# Designing a nanobody against an Acinetobacter GGDEF domain

The target is a GGDEF domain-containing protein from Acinetobacter.

Target sequence: MLNIFKNNQFRHNSALIFIDNNKFKAINDHYGHLAGDAVLREMANRLMQSVRQEDFISRLGGDEFAIILHTIHHSDHLQTIAEGLLASCDEPLDFNGQLIHFSFSLGIAFSQFADNPDDLVMQADQAMYKA

Starting nanobody, numbered sequentially along the chain: QVQLQESGGGLVQAGGSLRLSCAASGNIFSNNVMGWYRQAPGKEREFVAAIYKSGTAAYADSVKGRFTISRDNAKNTVYLQMNSLKPEDTAVYYCASGWGEYWGQGTQVTVSS

Predicted complex (target, then binder):
Amino acid sequence: MLNIFKNNQFRHNSALIFIDNNKFKAINDHYGHLAGDAVLREMANRLMQSVRQEDFISRLGGDEFAIILHTIHHSDHLQTIAEGLLASCDEPLDFNGQLIHFSFSLGIAFSQFADNPDDLVMQADQAMYKA
Amino acid sequence: QVQLQESGGGLVQAGGSLRLSCAASGNIFSNNVMGWYRQAPGKEREFVAAIYKSGTAAYADSVKGRFTISRDNAKNTVYLQMNSLKPEDTAVYYCASGWGEYWGQGTQVTVSS
């Protein structure tokens, strides 16, 4: 995913969202690692159903995901997308009769406020840290 | 040039029902989340409902249980069934694609007490 930006995929009207599952270790500790794996698969599926056709989603490893958004001309649109992504996790996962509630946090960076792809990545990472 | 067109708004008495429709061009409908937003006079536009590509729906708390969003993929149309309408539901209702990448021009809903 990050190499796409470094290979001149950086665009003026784009955004990067980093996504981290909240309390994923606690989910594994309480329900077991098979349930944790199911949460990650369900999270990935819900994120894929929430993004637009032109948007790119990738798993970075562990419990982290990234989304590259294209055709983003205003920060208000980016905010609306972020709110929609967060809403996608309102319903719990039913894992073998157990209802598992999960949520995630977003770190968001808009290309119009970044000097280059590395700066965009740094801004998204810093936004995730403060969330 | 109009890619989203709302219809079905109007005047209705409190407790009544309306069904809004939004006809969309195929490119902005078939692979996108579709949604409804509303804006009352003097207020910011607020989220009402969304229907994901899968057909799963999300709703604002203020409309849960009263409003139902649905989509007809063959007709590139999204619907908002509004039941048990309240004066507080009075607003211009906007159809949106891609979380606000495209917006319709809006349709007025007025709920009289």

All the structures and binding outcomes here are computer predictions, not measurements.

1. What does Y52S do in CDR2? The binder's Tyr52 rests against the target's Ser50 and Ser88 and hydrogen-bonds to the backbone of Gly84. The substitution is predicted to weaken binding, and the model finds no reliable placement for the variant. Serine keeps a hydroxyl, but is probably too short to reach that backbone or cover the same surface.

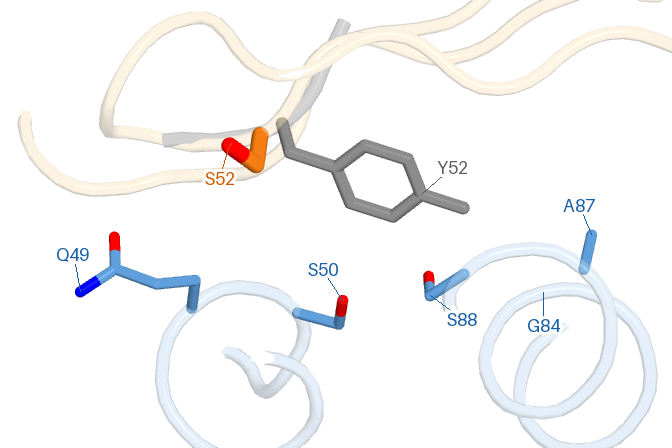
Y52S near the target's Ser50, Gly84 and Ser88, with the old side chain gray, the new one orange and target residues blue. Dashes in these pictures mark polar contacts in a single prediction; the discussion ignores those that don't recur across predictions.

2. How does reversing a CDR3 charge with E101R play out? The binder's Glu101 forms a salt bridge with the target's Arg52, lies near its like-charged Glu54, and holds His77 through packing and a backbone hydrogen bond. The variant scores below the starting design, and its pose is uncertain. Arginine likely turns the attraction to target Arg52 into repulsion.

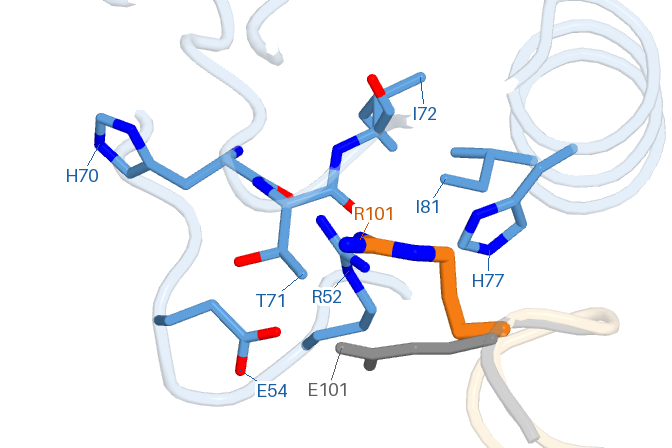
E101R overlaid on the earlier pose, near the target's Arg52, Glu54 and His77.

3. What about lysine, E101K? It replaces the same glutamate beside the target's Arg52 and His77. This is predicted to impair binding too, with no dependable pose. The target's Glu54 could in principle welcome a positive charge, but a long cationic side chain seems a poor fit so close to Arg52.

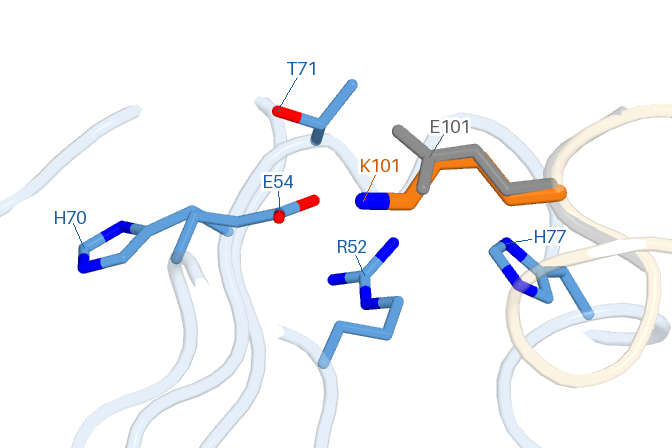
E101K overlaid on the earlier pose, near the target's Arg52, Glu54 and His77.

4. What happens when CDR3 exchanges its glycines in G98P+G100L? The binder's Gly98 makes a backbone hydrogen bond to the target's His77, which Gly100 only grazes. The pair is predicted to bind worse, and no clear complex emerges. Glycine permits backbone angles that proline and leucine disfavor, so either substitution could distort the loop.

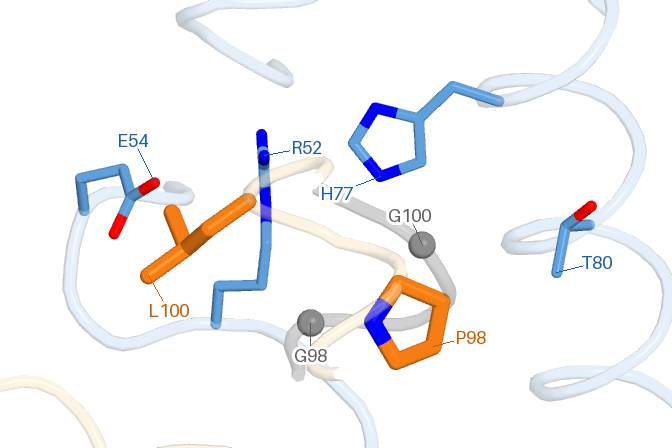
G98P+G100L overlaid on the earlier pose, near the target's His77 and Thr80.

5. What does T56R bring to CDR2? The binder's Thr56 has no consistent contact with the target. The substitution is predicted to strengthen binding and becomes the running best. Arg56 forms salt bridges with the target's Glu42 and Glu91, which threonine could not make. These probably outweigh both its closeness to the target's positive Arg46 and the loss of Glu101's packing against target Arg52.

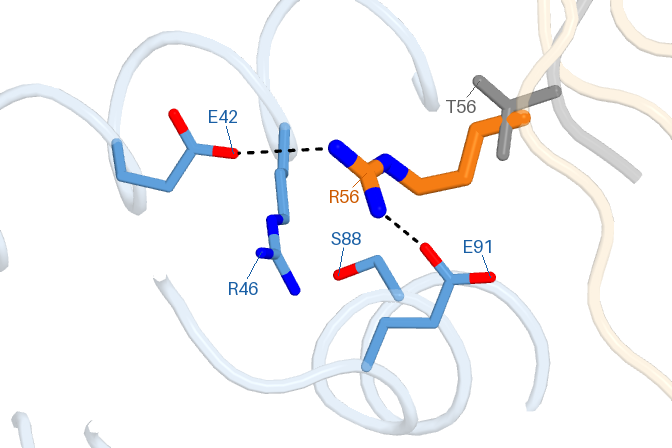
T56R among the target's Glu42, Arg46 and Glu91.

6. How does CDR3 respond to G98Q+W99L? Alongside Gly98's bond to the target's His77, the binder's Trp99 lies against Thr80, Ile81 and Gly84 and hydrogen-bonds to the backbone of Ser50. The variant scores far below the running best and cannot be placed with confidence. Leucine covers less surface and lacks tryptophan's ring NH, a plausible cause, though Gln98 may contribute.

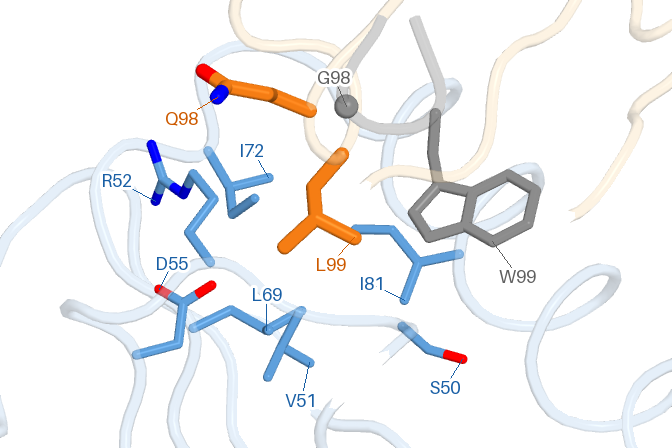
G98Q+W99L, with the target's Ser50, Val51, Arg52 and Ile81.

7. What does histidine do at the new arginine's position, in R56H? The binder's Arg56 pairs with the target's Glu42 and Glu91. The variant is expected to be a much weaker binder, with an unresolved pose. Histidine is shorter and mostly neutral, so it probably cannot sustain those salt bridges.

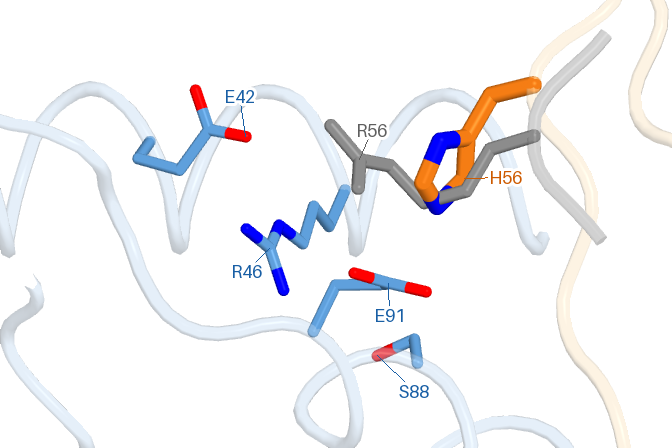
R56H beside the target's Glu42, Arg46 and Glu91.

8. What if the arginine sits earlier in CDR2, with S54R+R56S? The binder's Ser54 touches the target's Gln49 and bonds to it through its own backbone, while Arg56 engages the glutamates. The combination is predicted to weaken binding sharply, and the model settles on no arrangement. Ser56 cannot form salt bridges, and Arg54 apparently does not compensate; it may do harm of its own.

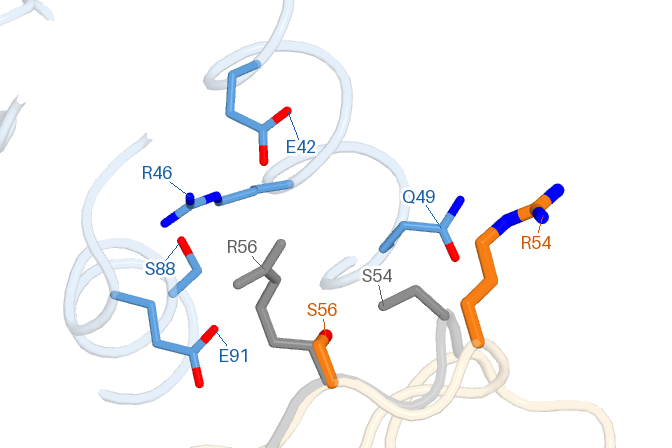
S54R+R56S overlaid on the earlier pose, near the target's Glu42, Gln49 and Glu91.

9. What does W99T do by itself? The binder's Trp99 spans the target's Thr80, Ile81 and Gly84 and the backbone of Ser50. The variant is predicted to bind far worse, with no trustworthy pose. This step isolates the tryptophan, and suggests that a small polar side chain cannot replace its broad ring and hydrogen bond.

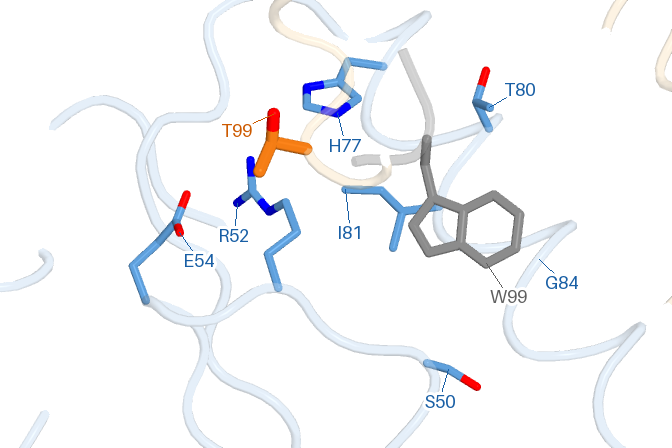
W99T overlaid on the earlier pose, near the target's Ser50, Thr80, Ile81 and Gly84.

10. How do larger side chains fare at the end of CDR2, in A57N+A58Y? The binder's Ala57 makes no lasting target contact, and Ala58 just brushes the target's Ala87. The pair scores well below the running best, leaving the binding mode unclear. The old contacts explain little here, though tyrosine might crowd Ala87 or asparagine might disturb the loop.

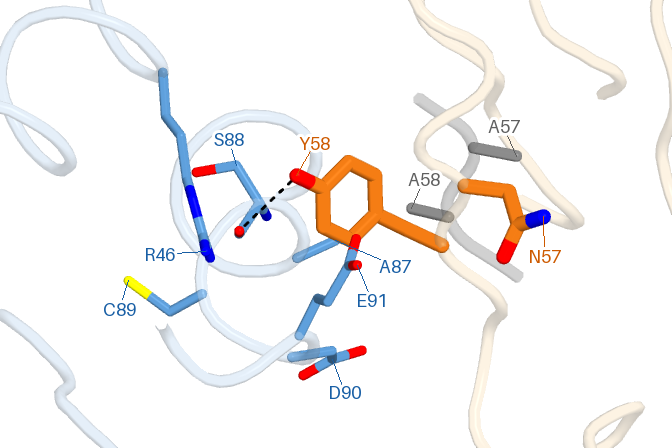
A57N+A58Y near the target's Ala87, Ser88 and Asp90.

11. What comes of V33G+Y52F? The binder's Val33, in CDR1, and Tyr52 both lean on the target's Ser50, and in the running best Tyr52 hydrogen-bonds to the backbones of Gly84 and Ser88. The substitutions are predicted to impair binding severely, and no firm pose results. Phenylalanine lacks the hydroxyl for those bonds, while glycine removes packing and loosens the backbone. Either could be responsible.

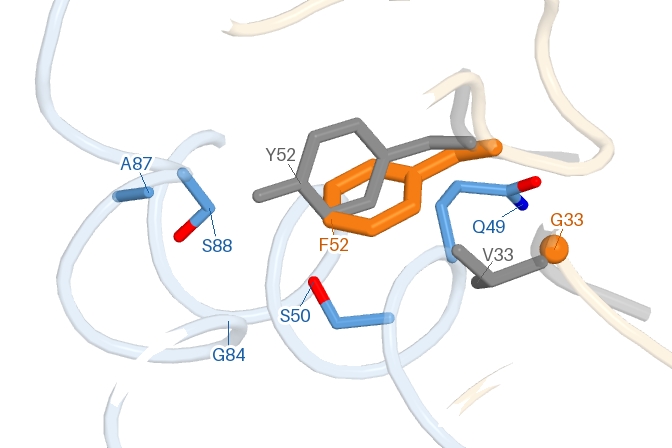
V33G+Y52F overlaid on the earlier pose, near the target's Ser50, Gly84 and Ser88.

12. What is the effect of R56W+Y59K in CDR2? The binder's Arg56 bridges to the target's Glu42 and Glu91, whereas Tyr59 has no regular partner on the target. This design is expected to be a far weaker binder, and its position is uncertain. Tryptophan offers bulk without charge, so lost salt bridges are a likely cause, although Lys59 is not tested separately.

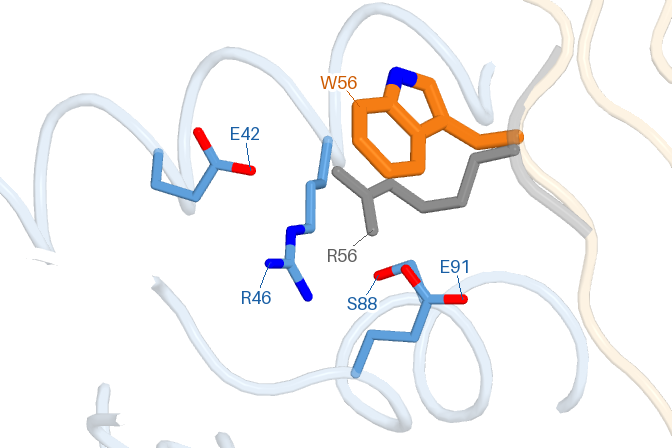
R56W overlaid on the earlier pose, near the target's Glu42, Arg46 and Glu91.

13. How does an aromatic ring do in CDR3, with E101Y? The binder's Glu101 still pairs with the target's Arg52 and contacts His77. The variant scores far below the running best and yields no convincing complex. Tyrosine gives up the salt bridge and is probably too bulky to form other polar contacts in its place.

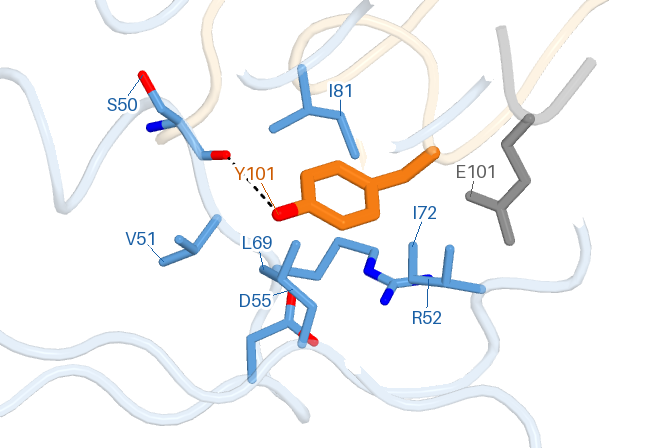
E101Y, with the target's Val51, Arg52, Asp55 and Ile72.

14. What follows from putting charges into CDR2 with Y52R+S54D? The binder's Tyr52 sits across the target's Ser50, Gly84 and Ser88, and Ser54 meets Gln49. The pair is predicted to bind much worse, without a well-defined pose. Both new charges would face uncharged residues, and the tyrosine's ring is gone, but the two effects cannot be separated.

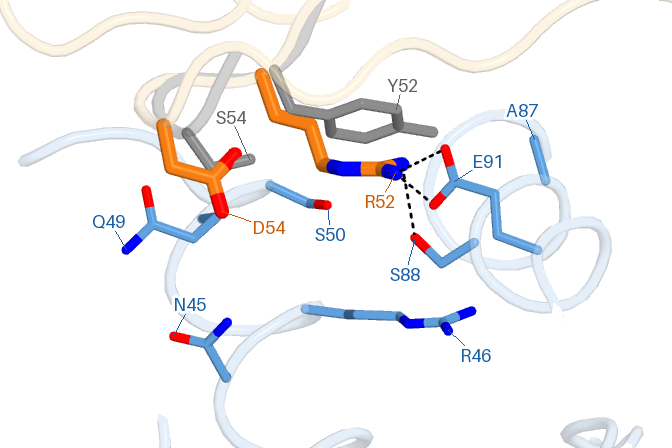
Y52R+S54D near the target's Gln49, Ser50 and Ser88.

15. What does V33P+E101D do across CDR1 and CDR3? The binder's Val33 contacts the target's Ser50, and Glu101 engages Arg52 and His77. The pair is predicted to improve binding greatly and becomes the running best. Asp101 keeps the salt bridge and backbone bond, packs against target Arg52, and adds hydrogen bonds to His73 and His77. Pro33 only skims the target's Ser50, Val51 and Arg52, but the binder's Asn31 and Asn32 now hydrogen-bond to the backbone of target Gln53. Proline may set the shape of CDR1 while the shorter acid fits its site more closely; neither can be credited alone.

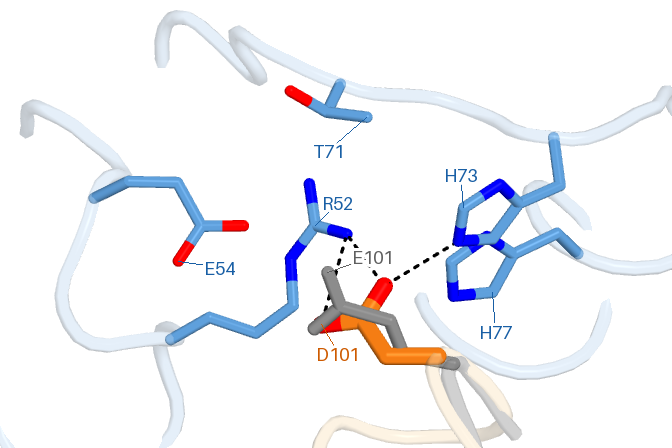
E101D among the target's Arg52, Glu54, His73 and His77.

16. What happens with asparagine at both sites in S54N+D101N? The binder's Ser54 contacts the target's Gln49, while Asp101 pairs with Arg52, bonds to His73 and His77, and sits near the like-charged Glu54. The variant scores above the running best and takes its place. Asn54 keeps serine's contacts. Asn101 gives up the salt bridge and the His73 bond, but hydrogen-bonds to the target's Arg52, Glu54 and His77. An amide both donates and accepts hydrogen bonds, so it may turn repulsion from Glu54 into attraction, though Asn54 could share in the gain.

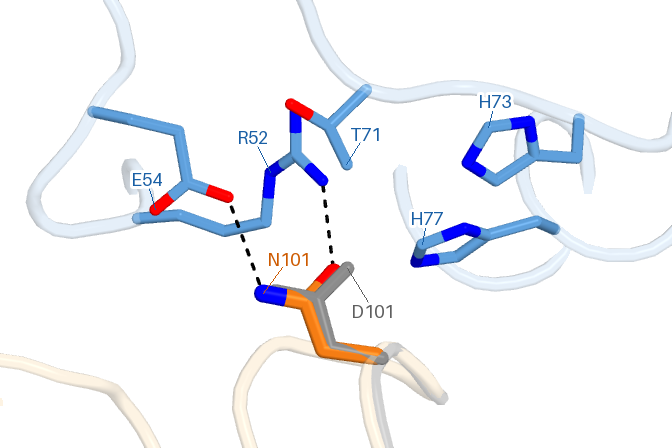
D101N among the target's Arg52, Glu54, His73 and His77.

17. How does CDR2 take Y52T+R56D? The binder's Tyr52 now touches the target's Gln49 as well as Ser50, Gly84 and Ser88, and Arg56 retains its salt bridge to Glu91. The substitutions are predicted to weaken binding greatly, and the model cannot place the variant reliably. Threonine lacks tyrosine's reach, and aspartate would likely repel Glu91 despite the nearby target Arg46. Both may contribute.

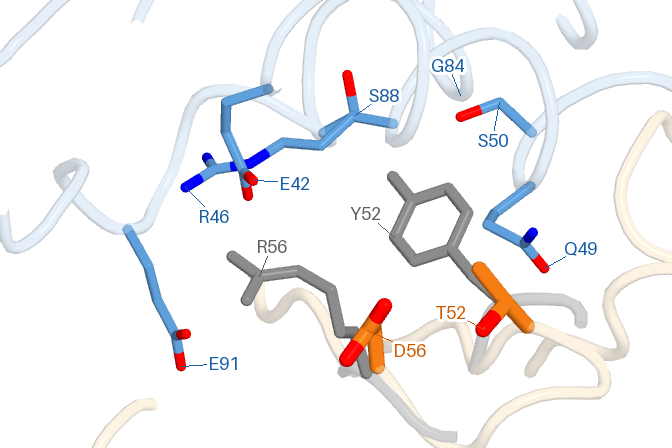
Y52T+R56D overlaid on the earlier pose, near the target's Arg46, Ser50, Ser88 and Glu91.

18. What does S30H+N32S change in CDR1? The binder's Ser30 lightly touches the target's Gln53, and Asn32 hydrogen-bonds to that residue's backbone. The variant scores about level with the running best, which stays in place. Neither new residue holds a steady contact, and Asn31 loses its backbone bond to Gln53, while the binder's framework Phe47 comes to rest on target Ala87. That contact may offset the losses, or the Gln53 bonds may simply matter little.

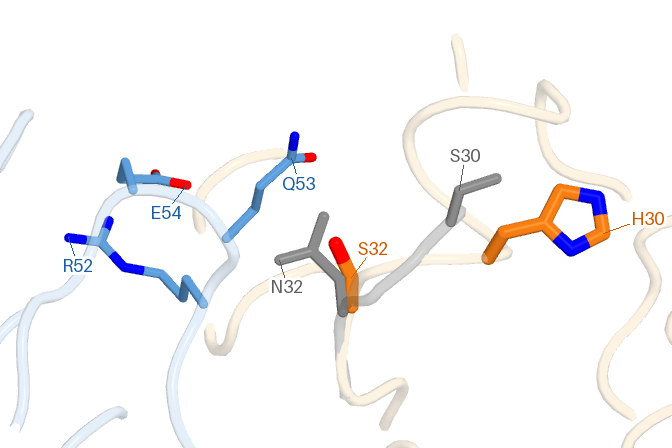
S30H+N32S near the target's Arg52, Gln53 and Glu54.

The best design overall comes from step 16 and carries V33P+S54N+T56R+E101N. It is expected to be a much stronger binder than the starting nanobody, and its interface is modelled with confidence.

Final sequence: QVQLQESGGGLVQAGGSLRLSCAASGNIFSNNPMGWYRQAPGKEREFVAAIYKNGRAAYADSVKGRFTISRDNAKNTVYLQMNSLKPEDTAVYYCASGWGNYWGQGTQVTVSS

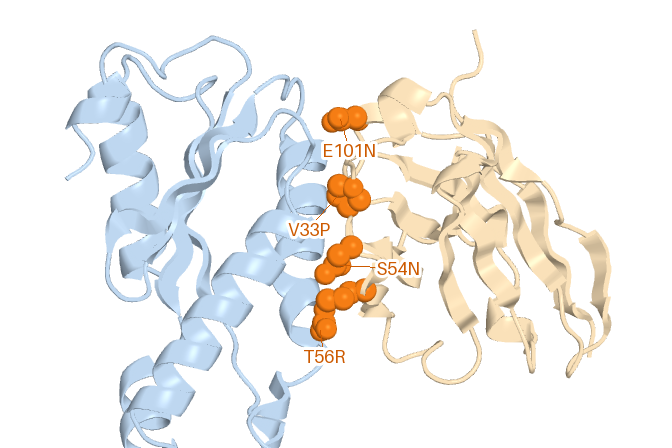
The final complex, with the target pale blue, the binder pale orange and the side chains that differ from the start as orange spheres.

So what does this target want? The predictions favor aromatic side chains that can also hydrogen-bond: Tyr52 against the target's Ser50, Gly84 and Ser88, and Trp99 over Thr80 and Ile81, reaching the backbone of Ser50. They favor a long, positive side chain at binder position 56, with arginine meeting target Glu91. At binder position 101 they favor a short polar residue among the target's Arg52, Glu54 and His77. A negative charge is not required there, since asparagine serves in the best design.

Around this core, the binder's Lys53 bonds to the backbones of target Met48, Gln49 and Val51, and framework Tyr37 and Lys64 meet Thr80 and Asp90, though none is varied here. Pro33 and Asn54 belong to favored pairs, while the CDR1 contacts with target Gln53 appear more negotiable.

The predictions argue against shrinking either key aromatic, removing the positive charge at 56, or placing a cationic or bulky residue at 101. On the weaker evidence of paired substitutions, they also favor keeping the CDR3 glycines and leaving Ala57 and Ala58 small.